Target, nucleoid-associated protein FW774_01760: MFDKLFEAQQKAEEIKKRLDTISVSGEAEGGRIRVSATANKHIESISIDTELIRVENKEELEELIAVAVNKALEQAEKISQAEMQAATRDMLGGFGNMFGQ

Starting design, a 79-residue minibinder: SGRAAAARMLLRLDNDTARMVVERAVAAQPFSPEDERDLISLLEARARARRGRPDGRGAERVVRLAKRLLREQRERLAQ

Structure prediction before any mutation:
């Protein structure tokens, strides 16, 4: 059992490093609000069209930013799950190669 | 010992990485009842070390994830 934990840890670190190199994005308001993140779910940037930055828009901006962030995080989760599934298939023998090593 | 080394490794990991390790380890092969108890014990110790810290609730979620995945695996093997 313990050897498998160390193997899993080594592979998890490899996957984490790979996910750090992958950027995803989420948008709201037709692209006027954009969020960029890594596939490890780290937010890299938030871009807001300056025409939306007004006092009367505060609550709407907060909601739209949340929408864009959640979309970026959904994409990060999809990529993370795909990467983990590919790595699991390699661990179980690697006979069905869908991705290169 | 292998247990002590595994305990130190798990204590180092953040919650996201610990979750990944649990998911991969359970997916790799069936766990014996002894190995299930060992894994859960190690993860519970990790969670106790984090109690009262900002990541403590996440550490408890890793314990619950491990219990769920092990139960699901056991149910599949019993079919």
């Amino acid at each position: 059992m313990f050897d498998k934990l160390f193997e899993a840890q080594q592979k998890a670190e490899e996957i984490k490093k790979r996910l750090d190199t992958i950027s995803v994005s989420g948008e709201a308001e037709g692209g006027r609000i954009r969020v960029s993140a890594t596939a490890n779910k780290h937010i890299e940037s938030i871009s807001i069209d300056t025409e939306l930055i007004r006092v009367e828009n505060k609550e709407e901006l907060e909601e739209l930013i949340a929408v864009a962030v959640n979309k970026a995080l959904e994409q990060a989760e999809k990529i993370s799950q795909a990467e983990m599934q590919a790595a699991t298939r390699d661990m179980l023998g690697g006979f069905g190669n869908m991705f290169g090593q | 010992s292998g247990r002590a080394a595994a305990a130190r490794m798990l204590l180092r990991l953040d919650n996201d990485t610990a979750r990944m390790v649990v998911e991969r380890a359970v997916a790799a092969q069936p766990f014996s009842p002894e190995d299930e108890r060992d894994l859960i014990s190690l993860l519970e110790a990790r969670a106790r070390a984090r109690r009262g810290r900002p990541d403590g609730r996440g550490a408890e979620r890793v314990v619950r994830l491990a219990k769920r995945l092990l139960r699901e695996q056991r149910e599949r093997l019993a079919q």

The site was largely helical and nonpolar. Binder helices 1 and 3 gathered around target M1, F2, L5 and F6, while helix 2 lay across target A8, A12, I15, M84 and M91, with target K16 providing a charged partner. All structures and effects described here were computed, with each outcome resting on a rating of the predicted interface, and none was measured.

## Mutant 1: R3->N, T17->N, F31->W

In the starting binder, R3 rested on target F2, T17 hydrogen-bonded to target K16, and F31 touched target M1. Together, these swaps were predicted to reduce binding sharply. The mutant could not be placed reliably on the target, so no contacts explained which swap mattered.

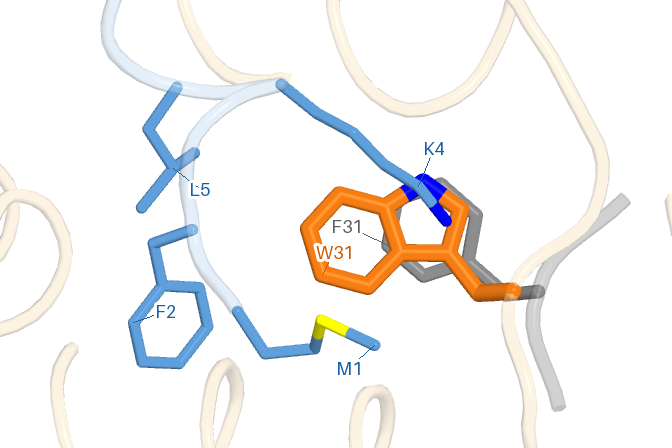
Binder F31->W beside target M1, F2, K4 and L5, with the old side chain gray, the new one orange and target residues blue. Each close-up shows one of several predicted models, with close polar atoms joined by dashes; the text goes by what most predictions agree on, which may be fewer bonds.

## Mutant 2: A6->Y, A27->I

Binder A6 sat against target F2 and F6, while A27 grazed target L92. This variant was predicted to perform far worse than the starting design, and its binding geometry was uncertain. Tyrosine may have crowded the two target rings, although its effect was not separated from the isoleucine's.

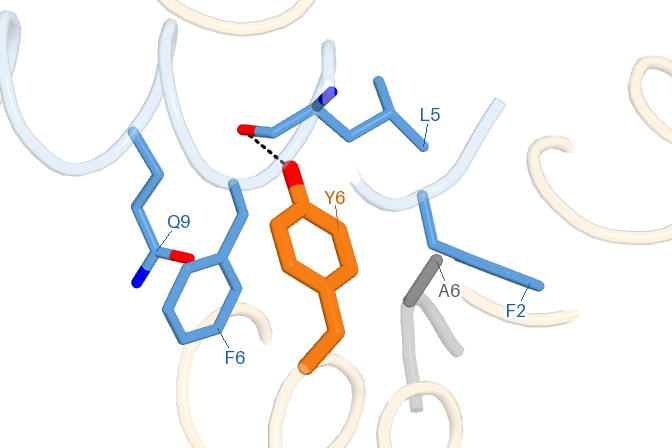
Binder A6->Y beside target F2, L5, F6 and Q9.

## Mutant 3: L13->H, L39->W

Binder L13, in a loop, touched target Q9, and L39, in helix 3, met target L5. The computed verdict on the pair was strongly unfavorable. No dependable complex emerged, but rigid rings may have fitted poorly where the leucines had been.

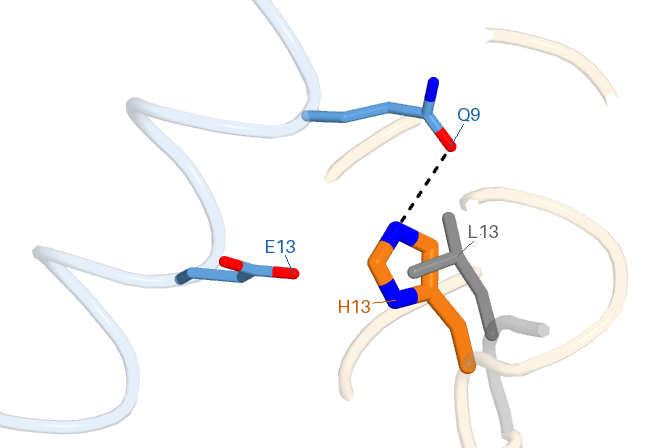
Binder L13->H near target Q9 and E13.

## Mutant 4: F31->Y, L42->R

The binder's loop residue F31 covered target M1, and L42 in helix 3 leaned on target F2. The swaps greatly weakened predicted binding and left the docking unresolved. Both brought polar groups to greasy contacts, where shedding water would probably be costly.

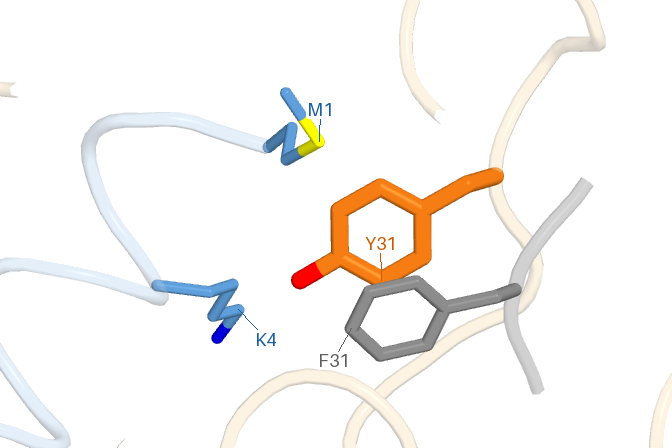
Binder F31->Y near target M1 and K4.

## Mutant 5: M9->I

From helix 1, binder M9 reached target L5, F6 and Q9. The isoleucine variant fared worse in the prediction than the starting design, with no trustworthy placement. Isoleucine is also hydrophobic, but it is shorter and branches near the backbone, so methionine's reach and flexibility probably mattered.

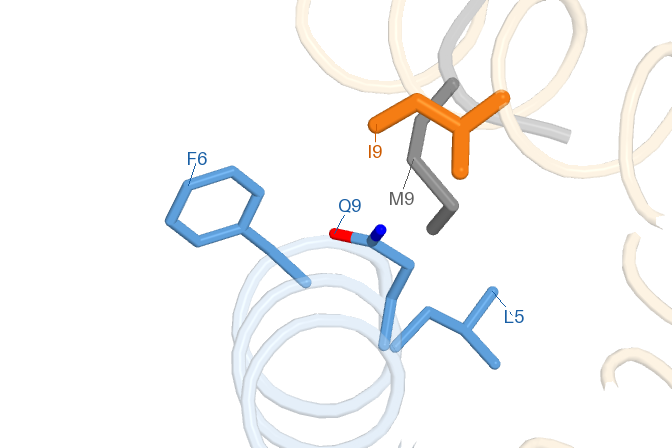
Binder M9->I beside target L5, F6 and Q9.

## Mutant 6: A6->M

This swap lengthened binder A6, whose methyl group lay against target F2 and F6. Its predicted effect was unfavorable. The arrangement of the complex was uncertain, but a loss from this lone nonpolar swap suggested limited room beside the rings.

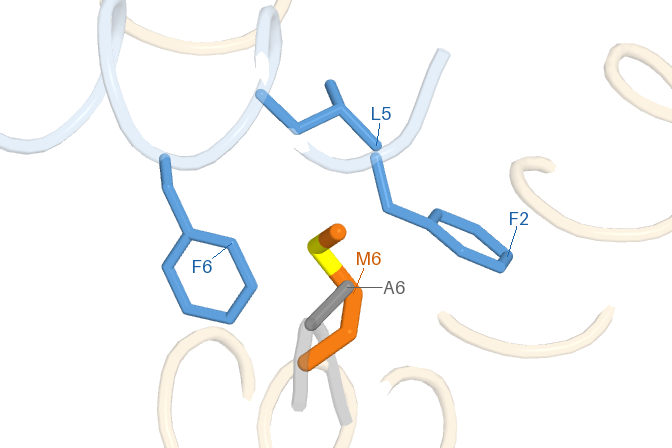
Binder A6->M beside target F2, L5 and F6.

## Mutant 7: D14->P, L39->P

Binder D14 formed a salt bridge from its loop to target K16, and L39 contacted target L5. The two prolines cut predicted binding severely, yielding no credible complex. Removing the charge and disrupting the backbone hydrogen bonds of helix 3 were both plausible causes.

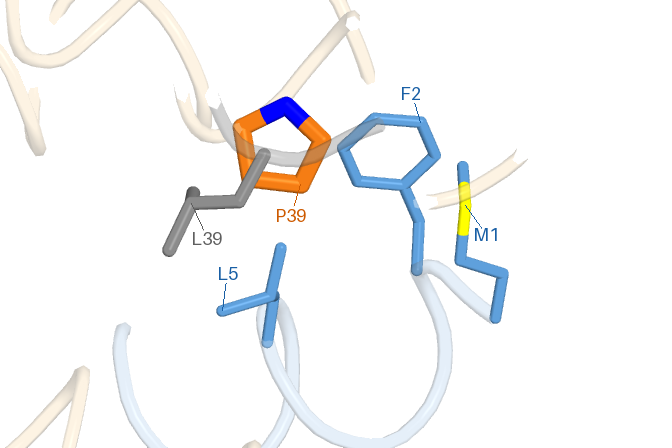
Binder L39->P near target M1, F2 and L5.

## Mutant 8: M9->V, D38->V

Binder M9 spanned target L5, F6 and Q9, while D38 adjoined target M1 and F2. The variant was modelled as far poorer than the starting design and found no reliable position. Valine's short reach and weak preference for helices could have hurt at either site.

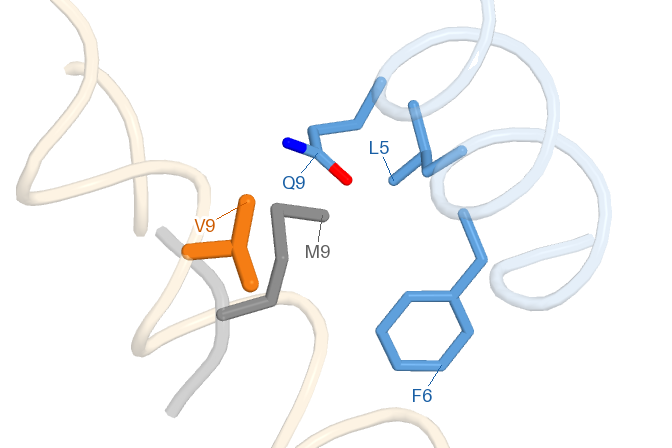
Binder M9->V beside target L5, F6 and Q9.

## Mutant 9: Q29->M

Binder Q29, in the loop after helix 2, lay against target K4. The computed call on this swap was favorable. M29 kept that contact and added target M1, probably because a flexible nonpolar chain suited both the methionine and the lysine's hydrocarbon stem. This became the best design so far, and Q29->M was carried forward.

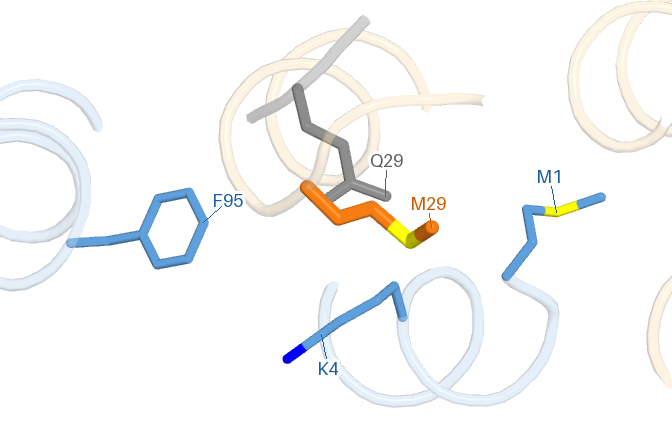
Binder Q29->M with target M1, K4 and F95.

## Mutant 10: R24->L, A28->L

On binder helix 2, R24 lay along target A8 and K11, and A28 now only brushed target M91. The swaps boosted predicted binding greatly over mutant 9, and both were carried forward.

L24 kept the arginine's partners and added target A12 and M84. Binder L28 settled against target M91, and binder E23 gained target M84. Replacing a charge with a compact hydrophobic group likely suited this nonpolar patch, though the mutant did not separate the two leucines' contributions.

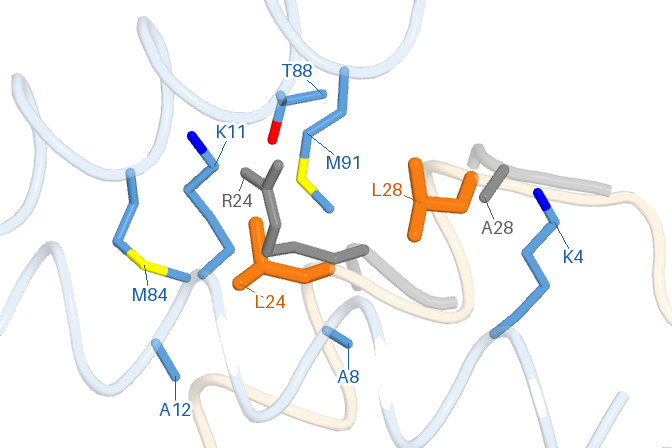
Binder R24->L and A28->L facing target A8, K11, A12, M84 and M91.

## Mutant 11: E23->Q, L28->A, L69->E

Binder E23 touched target M84 and L28 touched target M91, while L69 in helix 4 had no lasting target contact. This variant was predicted to outperform mutant 10, and with all three swaps it became the best design so far.

Q23 and A28 kept the same partners and E69 acquired none, so the contacts did not explain the gain. Leucine at binder position 28 was dispensable in this combination, which pointed to L24 as the source of the previous improvement without proving it.

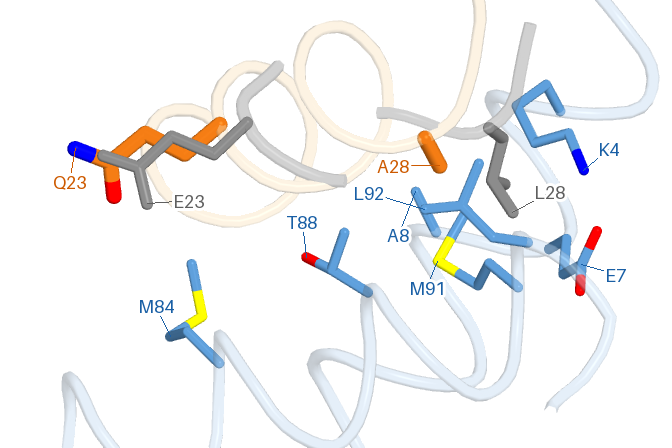
Binder L28->A and E23->Q with target residues including M84, T88 and M91.

## Mutant 12: A6->L, F31->I, L39->V

Binder A6 met target F2 and F6, F31 met target M1, and L39 met target L5. These swaps lowered predicted binding relative to mutant 11. L6 added target L5 and I31 retained target M1, but V39 only skimmed both. Binder A5 lost target F6, and binder L42 lost target F2. Extra bulk on helix 1 and less on helix 3 may have unsettled their shared grip.

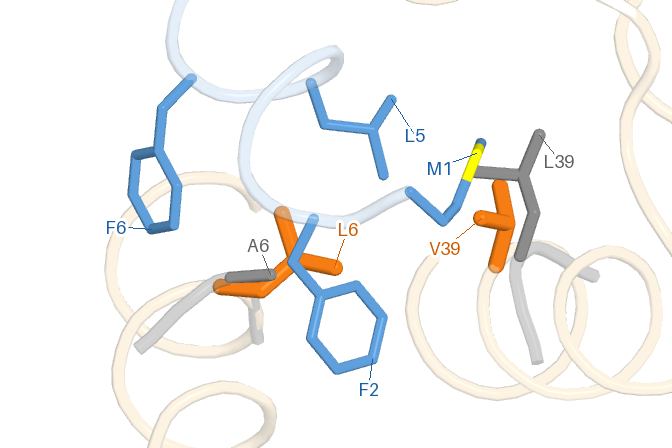
Binder A6->L and L39->V around target M1, F2, L5 and F6.

## Mutant 13: M20->L, L24->V, D38->W

Binder M20 covered target A12, I15, K16 and M84; L24 contacted target A8, K11, A12, M84 and M91; and D38 touched target F2. The variant's predicted performance fell far below the best design so far.

Neither L20 nor V24 reached target M84, and V24 also lost target A12. W38 spread over target M1, F2 and L5, and binder M29 gained target L5, but binder L39 and L42 lost their contacts. Helix 2 probably became underpacked while the tryptophan displaced its neighbors.

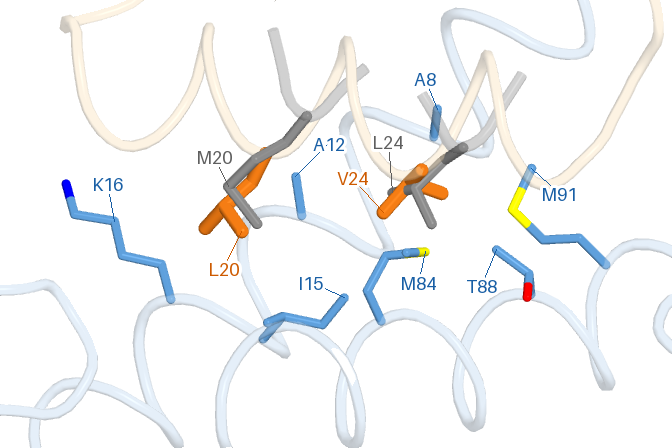
Binder L24->V and M20->L facing target A8, A12, I15, K16, M84 and M91.

## Mutant 14: A5->T, T17->W, L24->Q

Binder A5 touched target F6, T17 hydrogen-bonded to target K16, and L24 occupied the nonpolar patch. The predicted effect was strongly unfavorable against the best design so far.

T5 kept its partner and W17 reached target A12, I15, K16, L19 and M84, but Q24 retained only target M91. The salt bridge from binder D14 to target K16 also disappeared. A polar amide probably suited the patch poorly, and tryptophan may have disturbed nearby packing despite its broad contact.

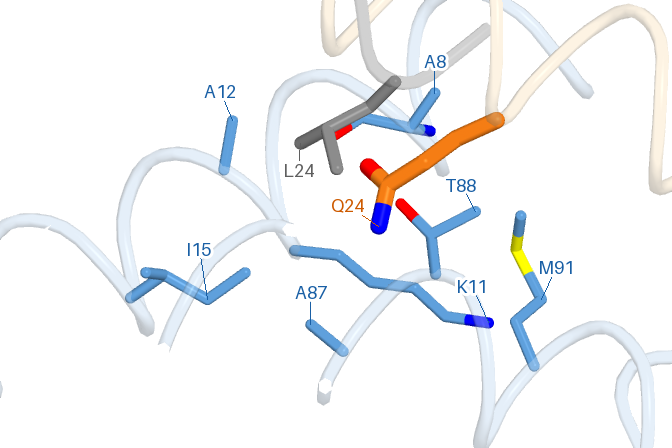
Binder L24->Q among target A8, K11, A12, I15 and M91.

## Mutant 15: R3->L, L24->F, L42->F

Binder R3 and L42 both rested on target F2, while L24 bridged the two target helices. The swaps reduced computed binding heavily compared with mutant 11. F24 added target I15 and A87, yet L3 and F42 made no stable contact, binder A5 and A6 lost target F6, and binder M20 lost target I15. The ring at position 24 may have wedged the surfaces apart, though either other swap could have loosened them.

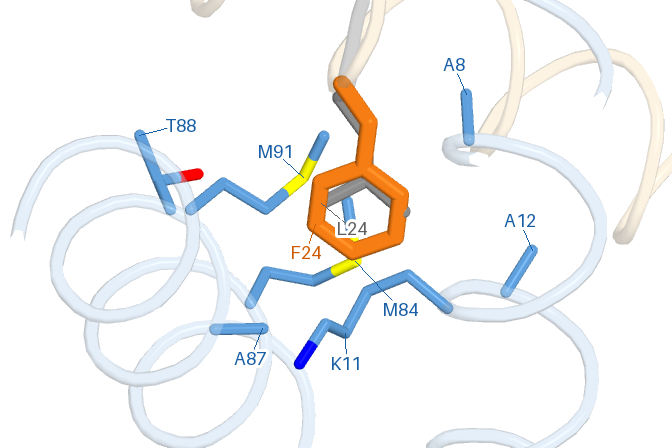
Binder L24->F among target A8, K11, A12, M84, A87 and M91.

## Mutant 16: G2->Y, T17->H

Binder G2 lightly brushed target F2 and F6, and T17 hydrogen-bonded to target K16. This variant was expected to bind less well than the best design so far. Y2 lay on target F2, while H17 touched target E13 and K16 without the hydrogen bond. The lysine's salt bridge moved from binder D14 to D16. The original polar arrangement may have been preferable, though tyrosine could also have contributed.

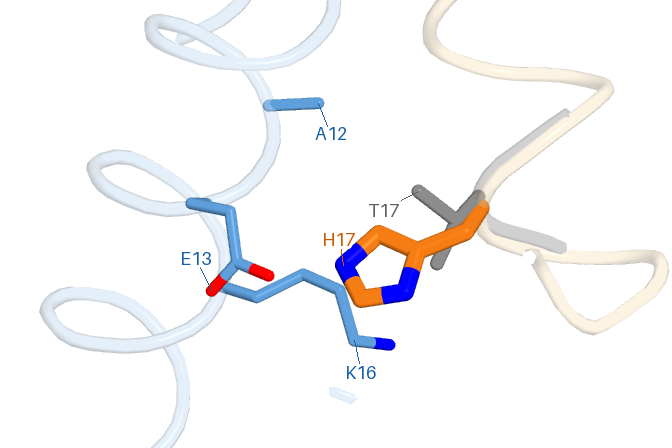
Binder T17->H near target A12, E13 and K16.

## Mutant 17: A6->R, D14->K

Binder A6 nestled against target F2 and F6, and D14 paired with target K16. The modelled result was unfavorable relative to mutant 11. R6 formed a salt bridge with target D3 but left target F6, and K14 disengaged as binder D16 took over its partner. Binder A5, M9 and D38 lost target F6, L5 and F2, respectively. The new charge pairs apparently did not repay the lost packing.

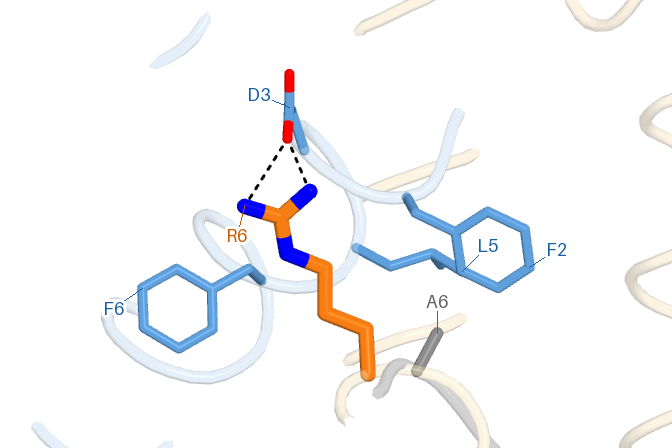
Binder A6->R beside target F2, D3, L5 and F6.

## Mutant 18: G2->M

Binder G2, at the start of helix 1, made only glancing contact with target F2 and F6. The swap left predicted binding about the same and was not kept. M2 touched target F2, D3 and F6, but added packing at the rim may have been offset by the cost of ordering a flexible chain.

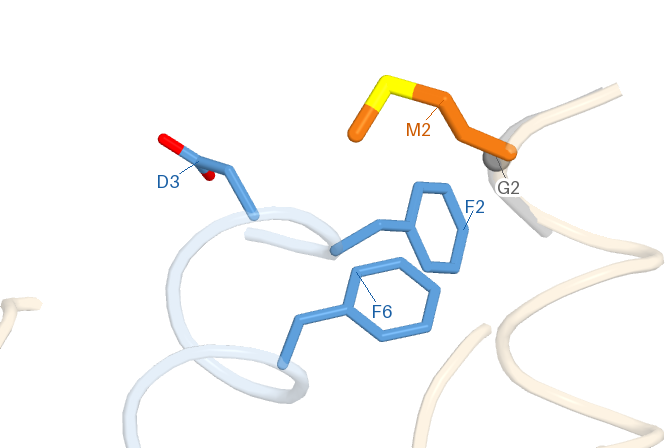
Binder G2->M near target F2, D3 and F6.

## What the target wanted

The overall best was mutant 11, carrying E23->Q, R24->L, Q29->M and L69->E: SGRAAAARMLLRLDNDTARMVVQLAVAAMPFSPEDERDLISLLEARARARRGRPDGRGAERVVRLAKRELREQRERLAQ

Its interface was confidently modelled, and its predicted binding was far better than the starting design's.

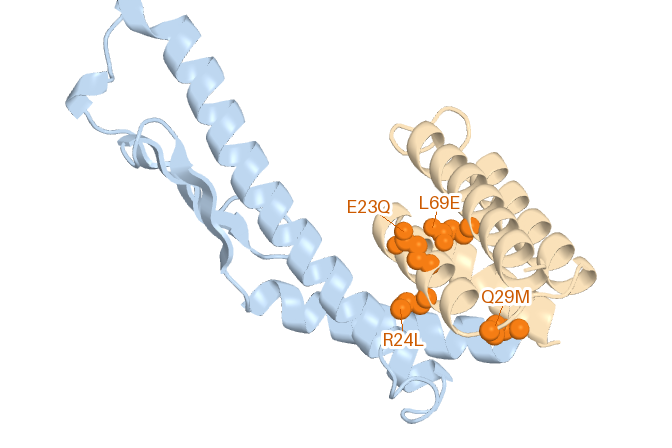
The final complex, with the target pale blue, the binder pale orange and side chains changed from the start shown as orange spheres.

The predictions favored medium-sized hydrophobic side chains spanning the two target helices, with binder M20 and L24 sharing target A12 and M84. Mutants with valine, glutamine or phenylalanine at position 24 all fared far worse, although each carried other swaps. The only gain traced to a single swap came from binder M29, against target M1 and K4.

Around target F2, L5 and F6, single swaps supported a small alanine at binder position 6 and a flexible methionine at 9. Combined swaps suggested, less firmly, keeping binder F31, L39 and L42 as nonpolar contacts, with an acidic D14 and a hydrogen-bonding T17 beside target K16.

The predictions argued against bulk at binder position 6, short branched side chains at 9, proline within helix 3, and new polar groups at nonpolar contacts. Larger side chains often touched more of the target while their neighbors let go, so the favored designs added packing while preserving the fit around it.